# Editing a minibinder against molybdenum cofactor guanylyltransferase

A proline set in a helix, its ring offering a small nonpolar surface, is the most distinctive residue of this site on molybdenum cofactor guanylyltransferase from Methylothermaceae.

Target sequence: MGKTKLTMTIPPNQITGLVLAGGRAKRMNTQDKGLIDCAGRPLISYAIDVLNQVCSDILINANRSLEQYKTFGMPVIQDATTTFDGPLAGILAGLNVASTPYLISIPCDCPKLEADTLRRLVQALETKNGEISMPHDGSRAHPVIMALRTHLAPSLSAQLAAGERKIDRWTQKHECVLIDCSDNPDQFLNVNTPEDLQQMEHQLRTKPS

Starting binder: MNKEEFEEMFEEYLELFAEIREEAIRRGKSEEVLEAILETAISIGINMLQLGAMKNVRKVLKRYRELWEEYLKQ

Structure prediction before any mutation:
């Protein structure tokens, strides 16, 4: 009765989920994107729902609207105050407070993202001896949607302290695995404009999963 | 958490930071590594103080010790 790589499922209590709810300057019509209504719910709630299917612990990374994000019932964490580093700063903040061996990072603006994709990302770290995994939709990878080994926290912190702030440059230095998700690229559609929002709302209301 | 529990935890956090920093200095680590240790401590402190309710703060501190002790051996 041992586990094999092909049949192993990483238990939720080994995984910290992190929702990236905004850089300090991100806005959509003066609102935090994660708090905008999408098909009757705040946009971030879809990210929380998919993480709840995979992770026992969920963190929201936000640097403003903190009281509003706290109403979702998860800890809200901020970036370190000494640097500006885009999404890596939020990921590092999550890595620094994670007590699990794995962390999954996702944005708050991809409401169709699938739990199976997240499970495959974490599993690939074990089955392919990776440190970072990202989905590839057939055309491109989607960074900030990542599974990470949390042992990377000191390395990322040292890299940011040394001035390397680009996601591509950091991930190239580690064992990075791409997961083929070309069979369902629509899960990676994000909401950036009011037109995106209207289209997403129609999709969520009229298309069963 | 009550005031005494918070103060004890905060003292453990400060002691842990000092221990990791001293180890890095003893091993001759670069200024960038020392800065990273400080920034990590600040990150944990901000989120520990502002949240006041991270469920697993002691597990976080244990993880911080484990990861940094291992990193510094390299």
């Amino acid at each position: 009765m041992g586990k094999t790589k092909l049949t192993m499922t990483i238990p939720p209590n080994q995984i910290t989920g992190l929702v990236l709810a905004g850089g300090r300057a991100k806005r959509m019509n003066t609102q935090d994107k994660g708090l905008i209504d999408c098909a009757g719910r705040p946009l971030i709630s879809y990210a929380i729902d998919v993480l709840n299917q995979v992770c026992s612990d969920i963190l929201i990374n936000a640097n403003r609207s903190l009281e509003q994000y706290k109403t979702f019932g998860m800890p809200v964490i901020q970036d370190a105050t000494t640097t500006f580093d885009g999404p890596l700063a939020g990921i590092l903040a999550g890595l620094n407070v994670a007590s699990t061996p794995y962390l999954i990072s996702i944005p708050c603006d991809c409401p169709k993202l699938e739990a199976d994709t997240l499970r495959r990302l974490v599993q690939a770290l074990e089955t392919k001896n990776g440190e970072i995994s990202m989905p590839h939709d057939g055309s491109r990878a989607h960074p900030v949607i990542m599974a990470l080994r949390t042992h990377l926290a000191p390395s990322l912190s040292a890299q940011l302290a040394a001035g390397e702030r680009k996601i591509d440059r950091w991930t190239q230095k580690h064992e990075c695995v791409l997961i083929d998700c070309s069979d369902n690229p629509d899960q990676f559609l994000n909401v950036n404009t009011p037109e995106d929002l209207q289209q997403m709302e129609h999709q969520l209301r009229t298309k069963p999963s | 958490m009550n005031k005494e529990e918070f103060e004890e935890m905060f003292e453990e956090y400060l002691e842990l930071f000092a221990e990791i920093r001293e180890e890095a200095i003893r091993r001759g680590k670069s200024e960038e590594v020392l800065e990273a240790i400080l920034e990590t401590a600040i990150s944990i402190g901000i989120n520990m103080l502002q949240l006041g309710a991270m469920k697993n703060v002691r597990k976080v501190l244990k993880r911080y010790r484990e990861l940094w002790e291992e990193y510094l051996k390299q």

All structures and binding outcomes here are computed, not measured. Helix 2 of the 74-residue binder runs past target Ile77, Ala80, Asn96 and Ser157. Helix 3 meets target Val97, Ser99, Thr150 and that proline, Pro154. Each mutant edits the parent, the best binder so far, and is compared with it.

## 1. F10A, E22K, E39P, L67D

Problem: Are these edits positive, negative or null for affinity?

Solution: Strongly negative, by prediction. The parent stays. The mutant has no reliable placement, so its contacts are unknown. In the parent, helix 1's Phe10 and Glu22 lie off the interface, Glu39 grazes target Ala80, and Leu67 rests against target His151 and Pro154. Proline may disrupt helix 2, and losing Phe10 may weaken the fold, but neither is tested alone.

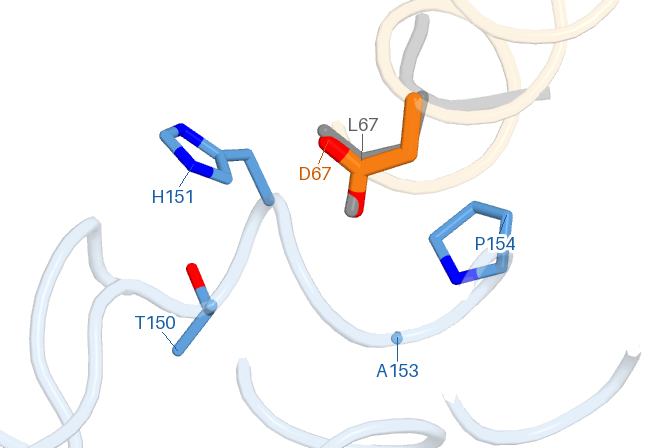
L67D, overlaid on the parent's pose near target His151 and Pro154, with the old side chain gray, the new orange and target residues blue. Only one of the repeated predictions is pictured each time, with dashes for its possible hydrogen bonds; the text goes by what most predictions agree on, which may be fewer bonds.

## 2. L51F, V60W, L67K, Q74R

Problem: Tighter or looser binding?

Solution: Much looser, as modelled, so the parent remains. Phe51 reaches target Lys70, Val76 and Gln78, Trp60 and Lys67 hydrogen-bond to the backbone of target Asn96 and Leu95 respectively, and Arg74 stays clear. However, binder Ala36 loses its backbone hydrogen bond to target Ser157. Bulk replacing the compact Val60, beside target Val97, may disturb the fit.

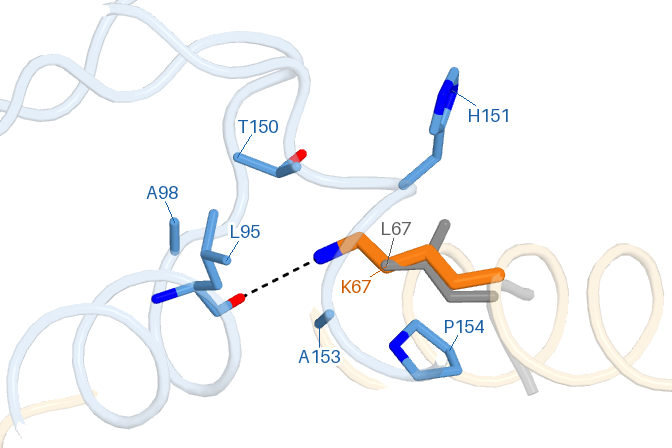
L67K near target Leu95, Thr150, His151 and Pro154.

## 3. E35F, T40W, I46F, R63K

Problem: Should we worry that these edits might wreck binding?

Solution: Yes, binding is predicted to worsen greatly, and we keep the parent. Phe35 still meets target Ala161, Phe46 leans on target Gln78, and Lys63 retains a hydrogen bond to target Thr150. Trp40 lacks threonine's bond to target Ser157, while binder Ala36 loses its own bond there and its contact with target Ala158. The large rings may crowd helix 2 away.

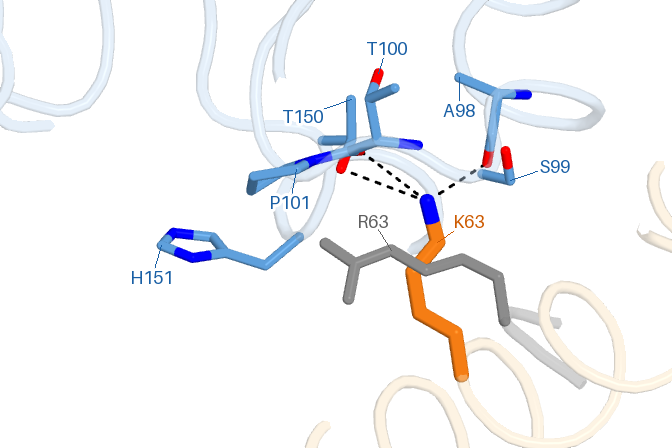
R63K near target Thr100 and Thr150.

## 4. E39V, Q50E, L51A, R63H

Problem: How would you rate their effect on affinity?

Solution: Negative in the prediction, so none is kept. Glu50 gains a salt bridge to target Lys70, and His63 still hydrogen-bonds to target Thr150. Val39 only brushes the target, and Ala51 gives up a faint touch on target Ile77. The contacts leave the decline unexplained, but a new salt bridge evidently guarantees nothing.

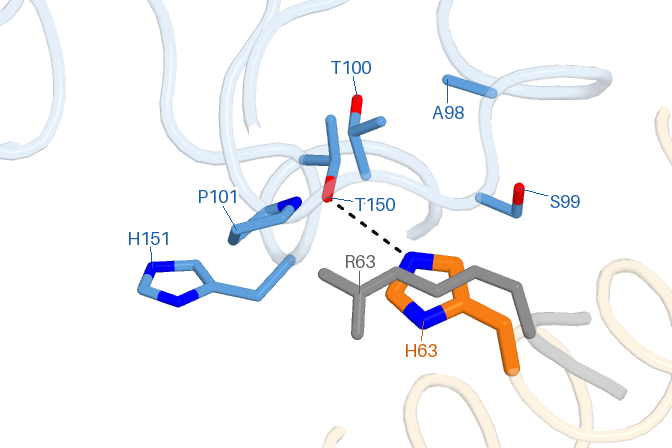
R63H near target Ser99 and Thr150.

## 5. E32A

Problem: Does this tighten or loosen binding?

Solution: Neither, really, in the model, and the parent stands. Alanine at this helix 2 position touches target Ala162 just as glutamate does. A target methyl group offers a carboxylate no partner, so the charge is probably dispensable.

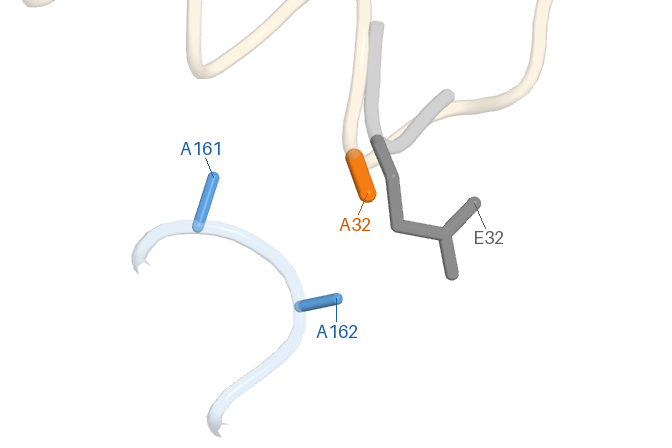
E32A beside target Ala161 and Ala162.

## 6. F6Y, I46S, L51F

Problem: Is there reason to fear for binding?

Solution: No, predicted binding is about unchanged, and the parent stays. Position 6 in helix 1 remains off the interface. Ser46 and Phe51 give up only glancing contacts with target Gln78 and Ile77, so there is apparently little to lose. Phe51 alone is therefore unlikely to explain mutant 2.

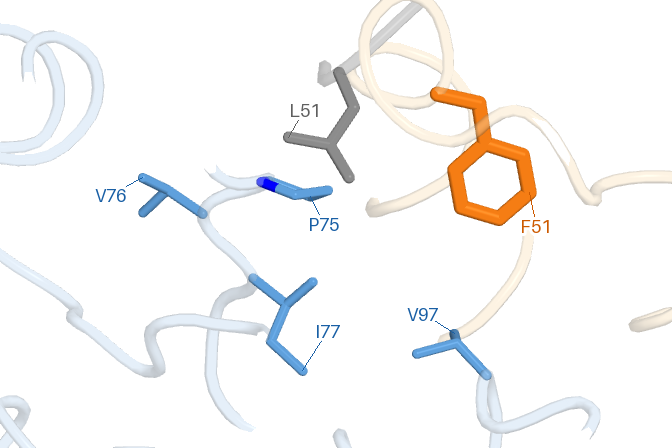
L51F near target Pro75, Val76, Ile77 and Val97.

## 7. N47Y, N56Y, Y71K

Problem: Positive, negative or null for affinity?

Solution: Heavily negative, the prediction says, and the edits are dropped. No trustworthy complex emerges. In the parent, Asn47 lies against target Ile77 and hydrogen-bonds to the Gln78 backbone, Asn56 skims target Ser99, and Tyr71 covers target Pro154. Losing both a well-placed amide and an aromatic ring against proline could explain this.

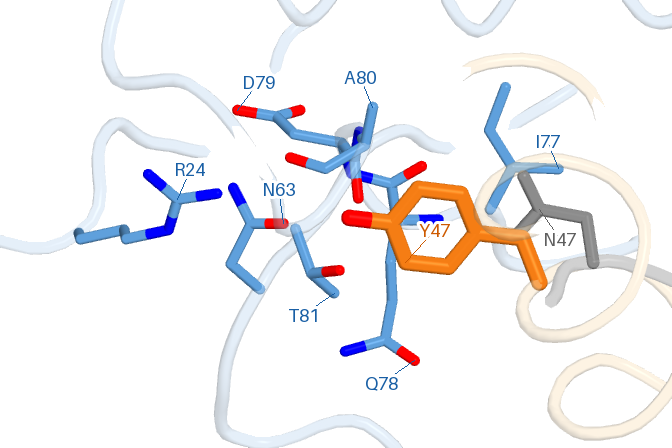
N47Y, overlaid on the parent's pose near target Ile77 and Gln78.

## 8. E35D, T40P, I44T

Problem: Should the binder hold more tightly or more loosely?

Solution: Far more loosely, as computed, so the parent remains. The binder shifts: Asp35 no longer reaches target Ala161, Pro40 meets target Thr81 and Phe84 instead of Asn96 and Ser157, and Thr44 settles against target Ala93 and Val97. Binder Ala36 loses its packing with target Ser157 and Ala158. Proline, lacking a backbone NH, plausibly distorts helix 2.

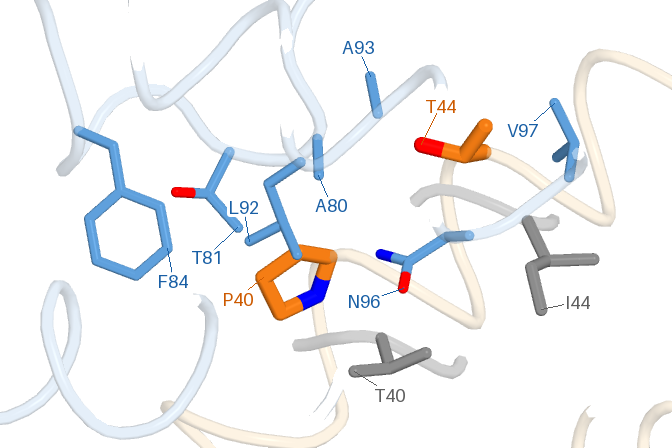
T40P and I44T near target Thr81, Phe84, Ala93 and Val97.

## 9. E39M, Y64F, L67S

Problem: Should we expect these edits to harm binding?

Solution: No, they are predicted to enhance it, and this mutant becomes the parent. Met39 lies against target Ala80 and Thr81, where glutamate made only glancing contact. A flexible nonpolar chain plausibly suits those methyl groups better. Phe64 has no steady target contact, and Ser67 keeps target Pro154 but leaves His151. Binder Ser43 and Arg63 gain hydrogen bonds to target Asn96 and the Thr100 backbone, respectively. No single edit can claim the gain.

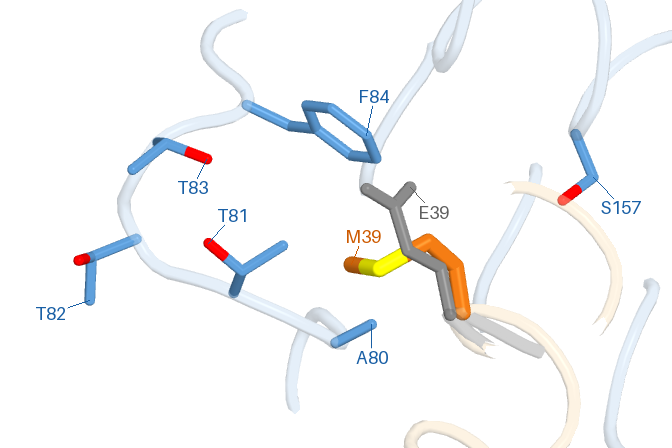
E39M near target Ala80, Thr81 and Phe84.

## 10. A36G, Q50R, V60E

Problem: Rate these edits for affinity.

Solution: Strongly negative, most likely, so the parent stays. Gly36 loses alanine's close fit with target Ser157 and Ala158, along with the backbone hydrogen bond. Arg50 trades a bond to the target Val76 backbone for one to Gln78. Glu60 abandons target Val97 for Ser99. Glycine may loosen the helix, and a charge probably suits Val97 poorly.

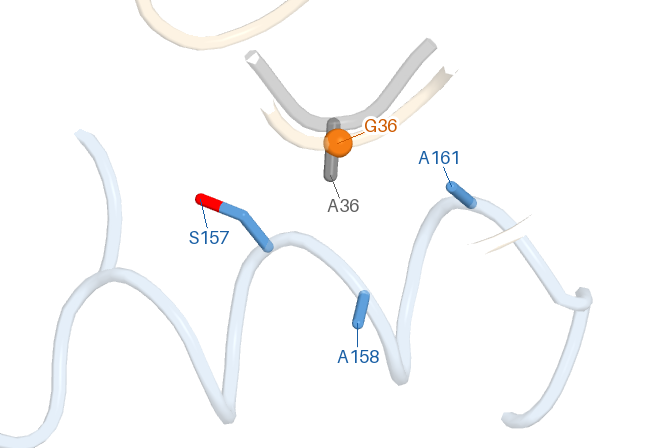
A36G beside target Ser157, Ala158 and Ala161.

## 11. K59L

Problem: Tighter or looser?

Solution: Predicted binding is much the same, and we keep the parent. Leucine in helix 3 meets target Ser99 as lysine does, suggesting that this contact needs no charge. Small changes elsewhere, including binder Met39 leaving target Ala80, have no evident net effect.

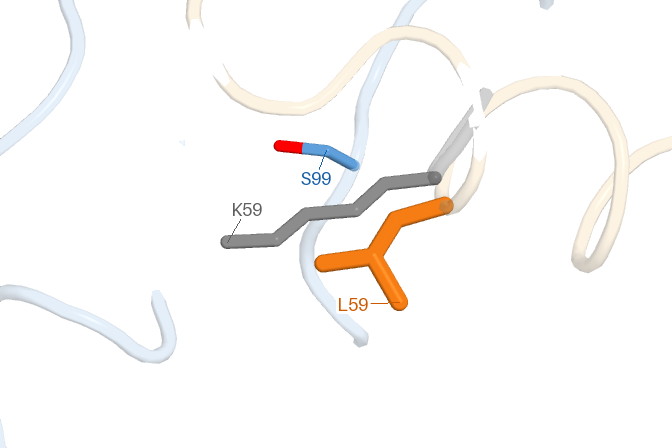
K59L beside target Ser99.

## 12. M39W, N47I, L51V, W68H

Problem: Might these edits wreck binding?

Solution: Yes, a large loss is predicted, and none is kept. Trp39 adds target Phe84, Val51 moves from target Val97 to Pro75, and His68 still touches target Pro154. Ile47, however, cannot replace asparagine's hydrogen bond to the target Gln78 backbone, and binder Ser43 loses its bond to target Asn96. Extra nonpolar contact may not repay those losses.

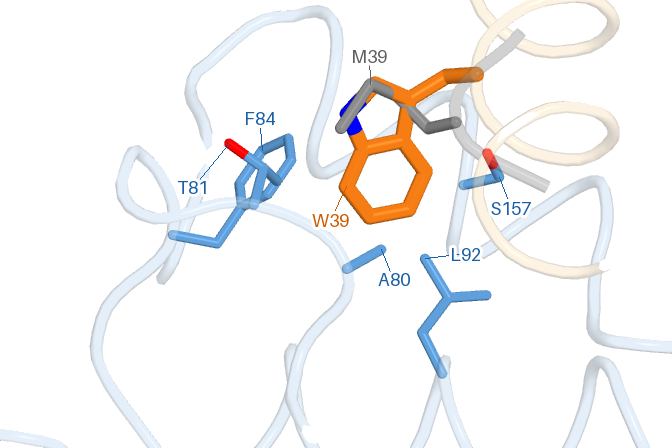
M39W near target Ala80, Thr81 and Phe84.

## 13. N2T, L49A, A53S, S67D

Problem: Is the effect on affinity positive, negative or null?

Solution: Positive, by prediction, giving a new parent. Thr2 and Ser53 in loops and Ala49 in helix 2 make no steady target contact. Asp67 keeps target Pro154 and regains His151, whose polar ring may suit a carboxylate. Some packing disappears, including binder Thr40 against target Asn96, and the cause of the gain is uncertain. Aspartate at 67, also present in mutant 1, is evidently acceptable here.

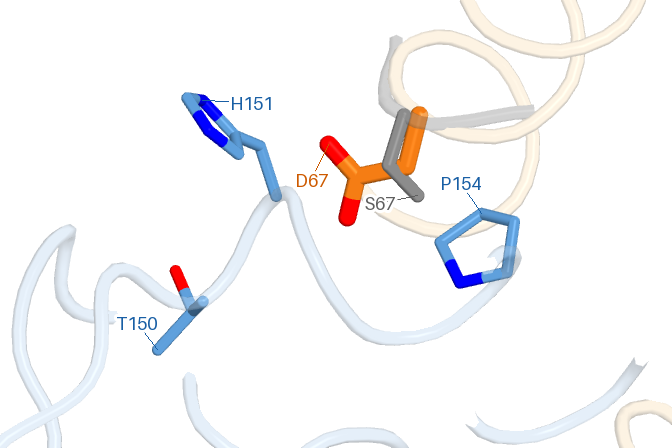
S67D near target Thr150, His151 and Pro154.

## 14. Y13L

Problem: Does binding tighten or loosen?

Solution: It tightens in the model, and Leu13 is carried forward. Neither side chain at this helix 1 position steadily touches the target, and binder Thr40 even loses its hydrogen bond to target Ser157. Contacts do not explain the gain, though better packing within the binder might.

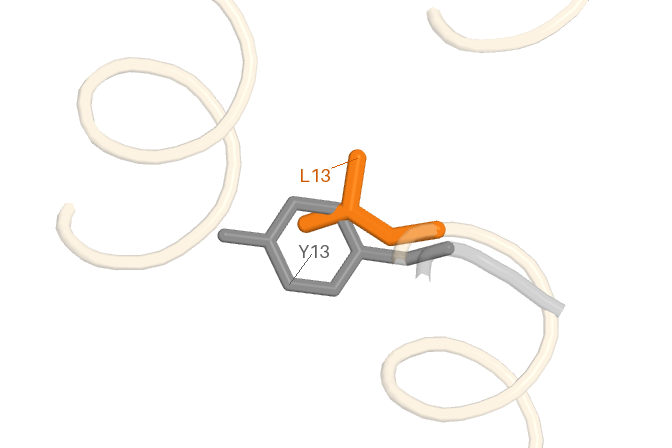
Y13L, with no target residue close enough to draw.

## 15. A36Q, I44H, N47T, Y71L

Problem: Should these edits worry us?

Solution: Yes, predicted binding falls sharply, and the parent stands. The mutant finds no dependable position. Gln36 may be too large beside target Ser157 and Ala158, and Thr47 too short to reach the target Gln78 backbone. His44 brings a polar ring near target Val97, while Leu71 removes the aromatic cover from target Pro154. Any could contribute.

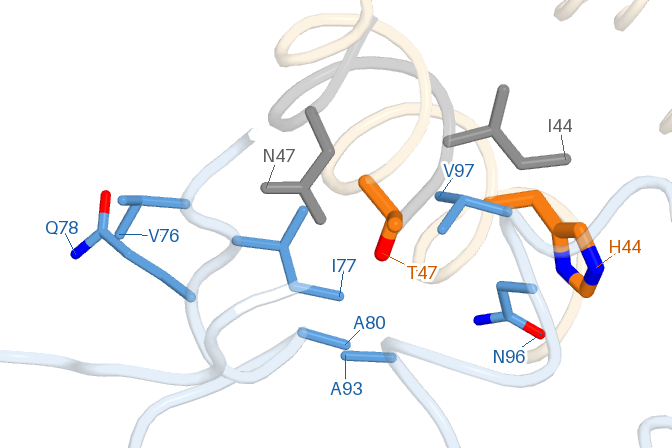
N47T and I44H near target Ile77, Gln78, Asn96 and Val97.

## 16. E32A, N47S, R63K, D67G

Problem: How do these edits rate for affinity?

Solution: Negative, as computed, so the parent remains. Ala32, neutral alone in mutant 5, touches target Ala161 and Ala162. Ser47 loses the bond to the target Gln78 backbone, and binder Gln50 loses its bond to target Val76. Lys63 leaves target Ser99 and Thr150 for the Leu95 and Ala98 backbone, while Gly67 scarcely reaches target Pro154. Both helices probably lose some grip.

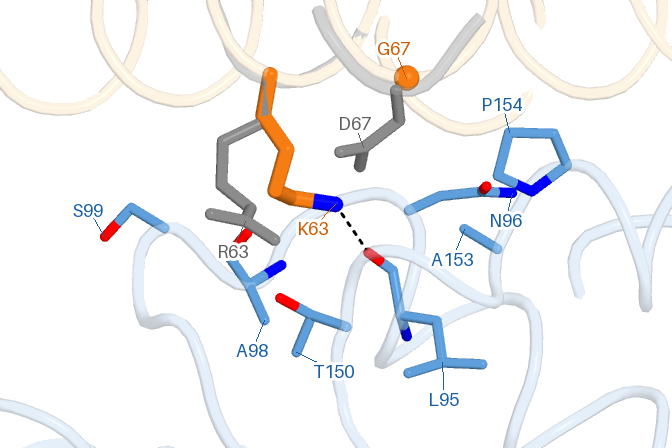
R63K and D67G near target Leu95, Ala98, Thr150 and Pro154.

## 17. I42N, Q50I, K59N, R63F

Problem: Tighter or looser binding with these edits?

Solution: Much looser, according to the prediction, and we keep the parent. Asn42 loses a faint contact with target Ala80, and Asn59 only skims target Ser99. Ile50 touches target Val76 and Ile77 but lacks glutamine's backbone-binding amide. Phe63 meets target Ser99 and Thr100 but leaves Thr150. Long polar side chains may suit positions 50 and 63 better.

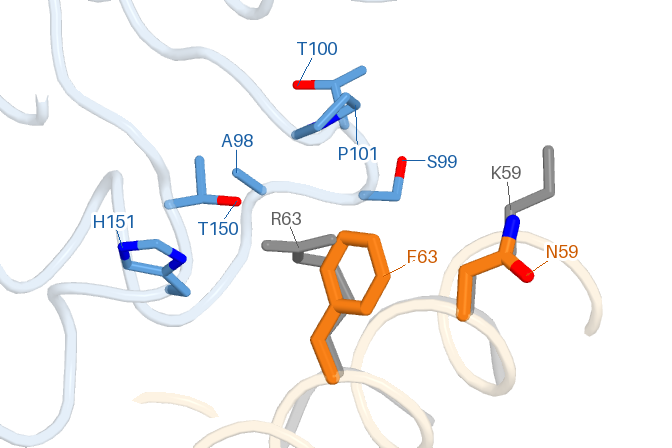
R63F and K59N near target Ser99, Thr100 and Thr150.

## What this target wants

The best design is mutant 14, carrying N2T, Y13L, E39M, L49A, A53S, Y64F and L67D. It is predicted to bind far better than the start, with a confidently modelled interface.

Final binder: MTKEEFEEMFEELLELFAEIREEAIRRGKSEEVLEAILMTAISIGINMAQLGSMKNVRKVLKRFREDWEEYLKQ

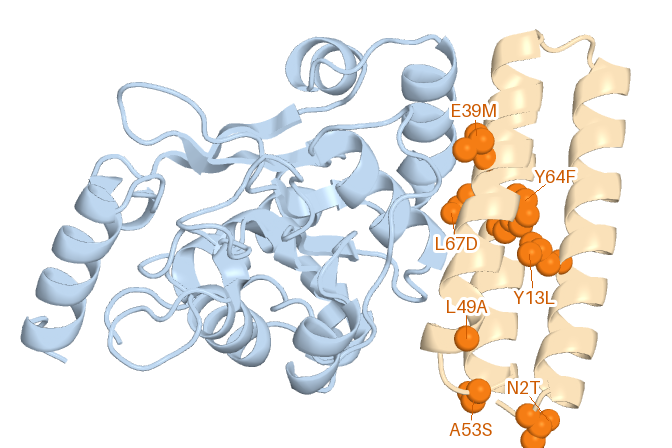
The final complex, with the target pale blue, the binder pale orange and side chains changed from the start as orange spheres.

Since most edits come in groups, preferences at single positions are inferences. On binder helix 2, the predictions favor a small Ala36 against target Ser157 and Ala158, and a flexible, nonpolar Met39 against target Ala80, Thr81 and Phe84. They also favor hydrogen bonds from Ser43 to target Asn96, and from the amides of Asn47 and Gln50 to the backbone of target Gln78 and Val76.

On helix 3, they favor a compact, nonpolar Val60 against target Val97 and a long Arg63 reaching target Ser99 and Thr150. Around target Pro154, they favor a short polar residue at 67, with aromatic Trp68 and Tyr71. Binder positions 32 and 59 seem not to need their charges, and leucine at 13 helps from outside the interface.

The predictions argue against proline within helix 2, glycine or bulk at 36, and tryptophan at 40 or 60. Every mutant replacing Asn47 or Arg63 also fares worse, so both are best kept, even where a substitute offers new contacts.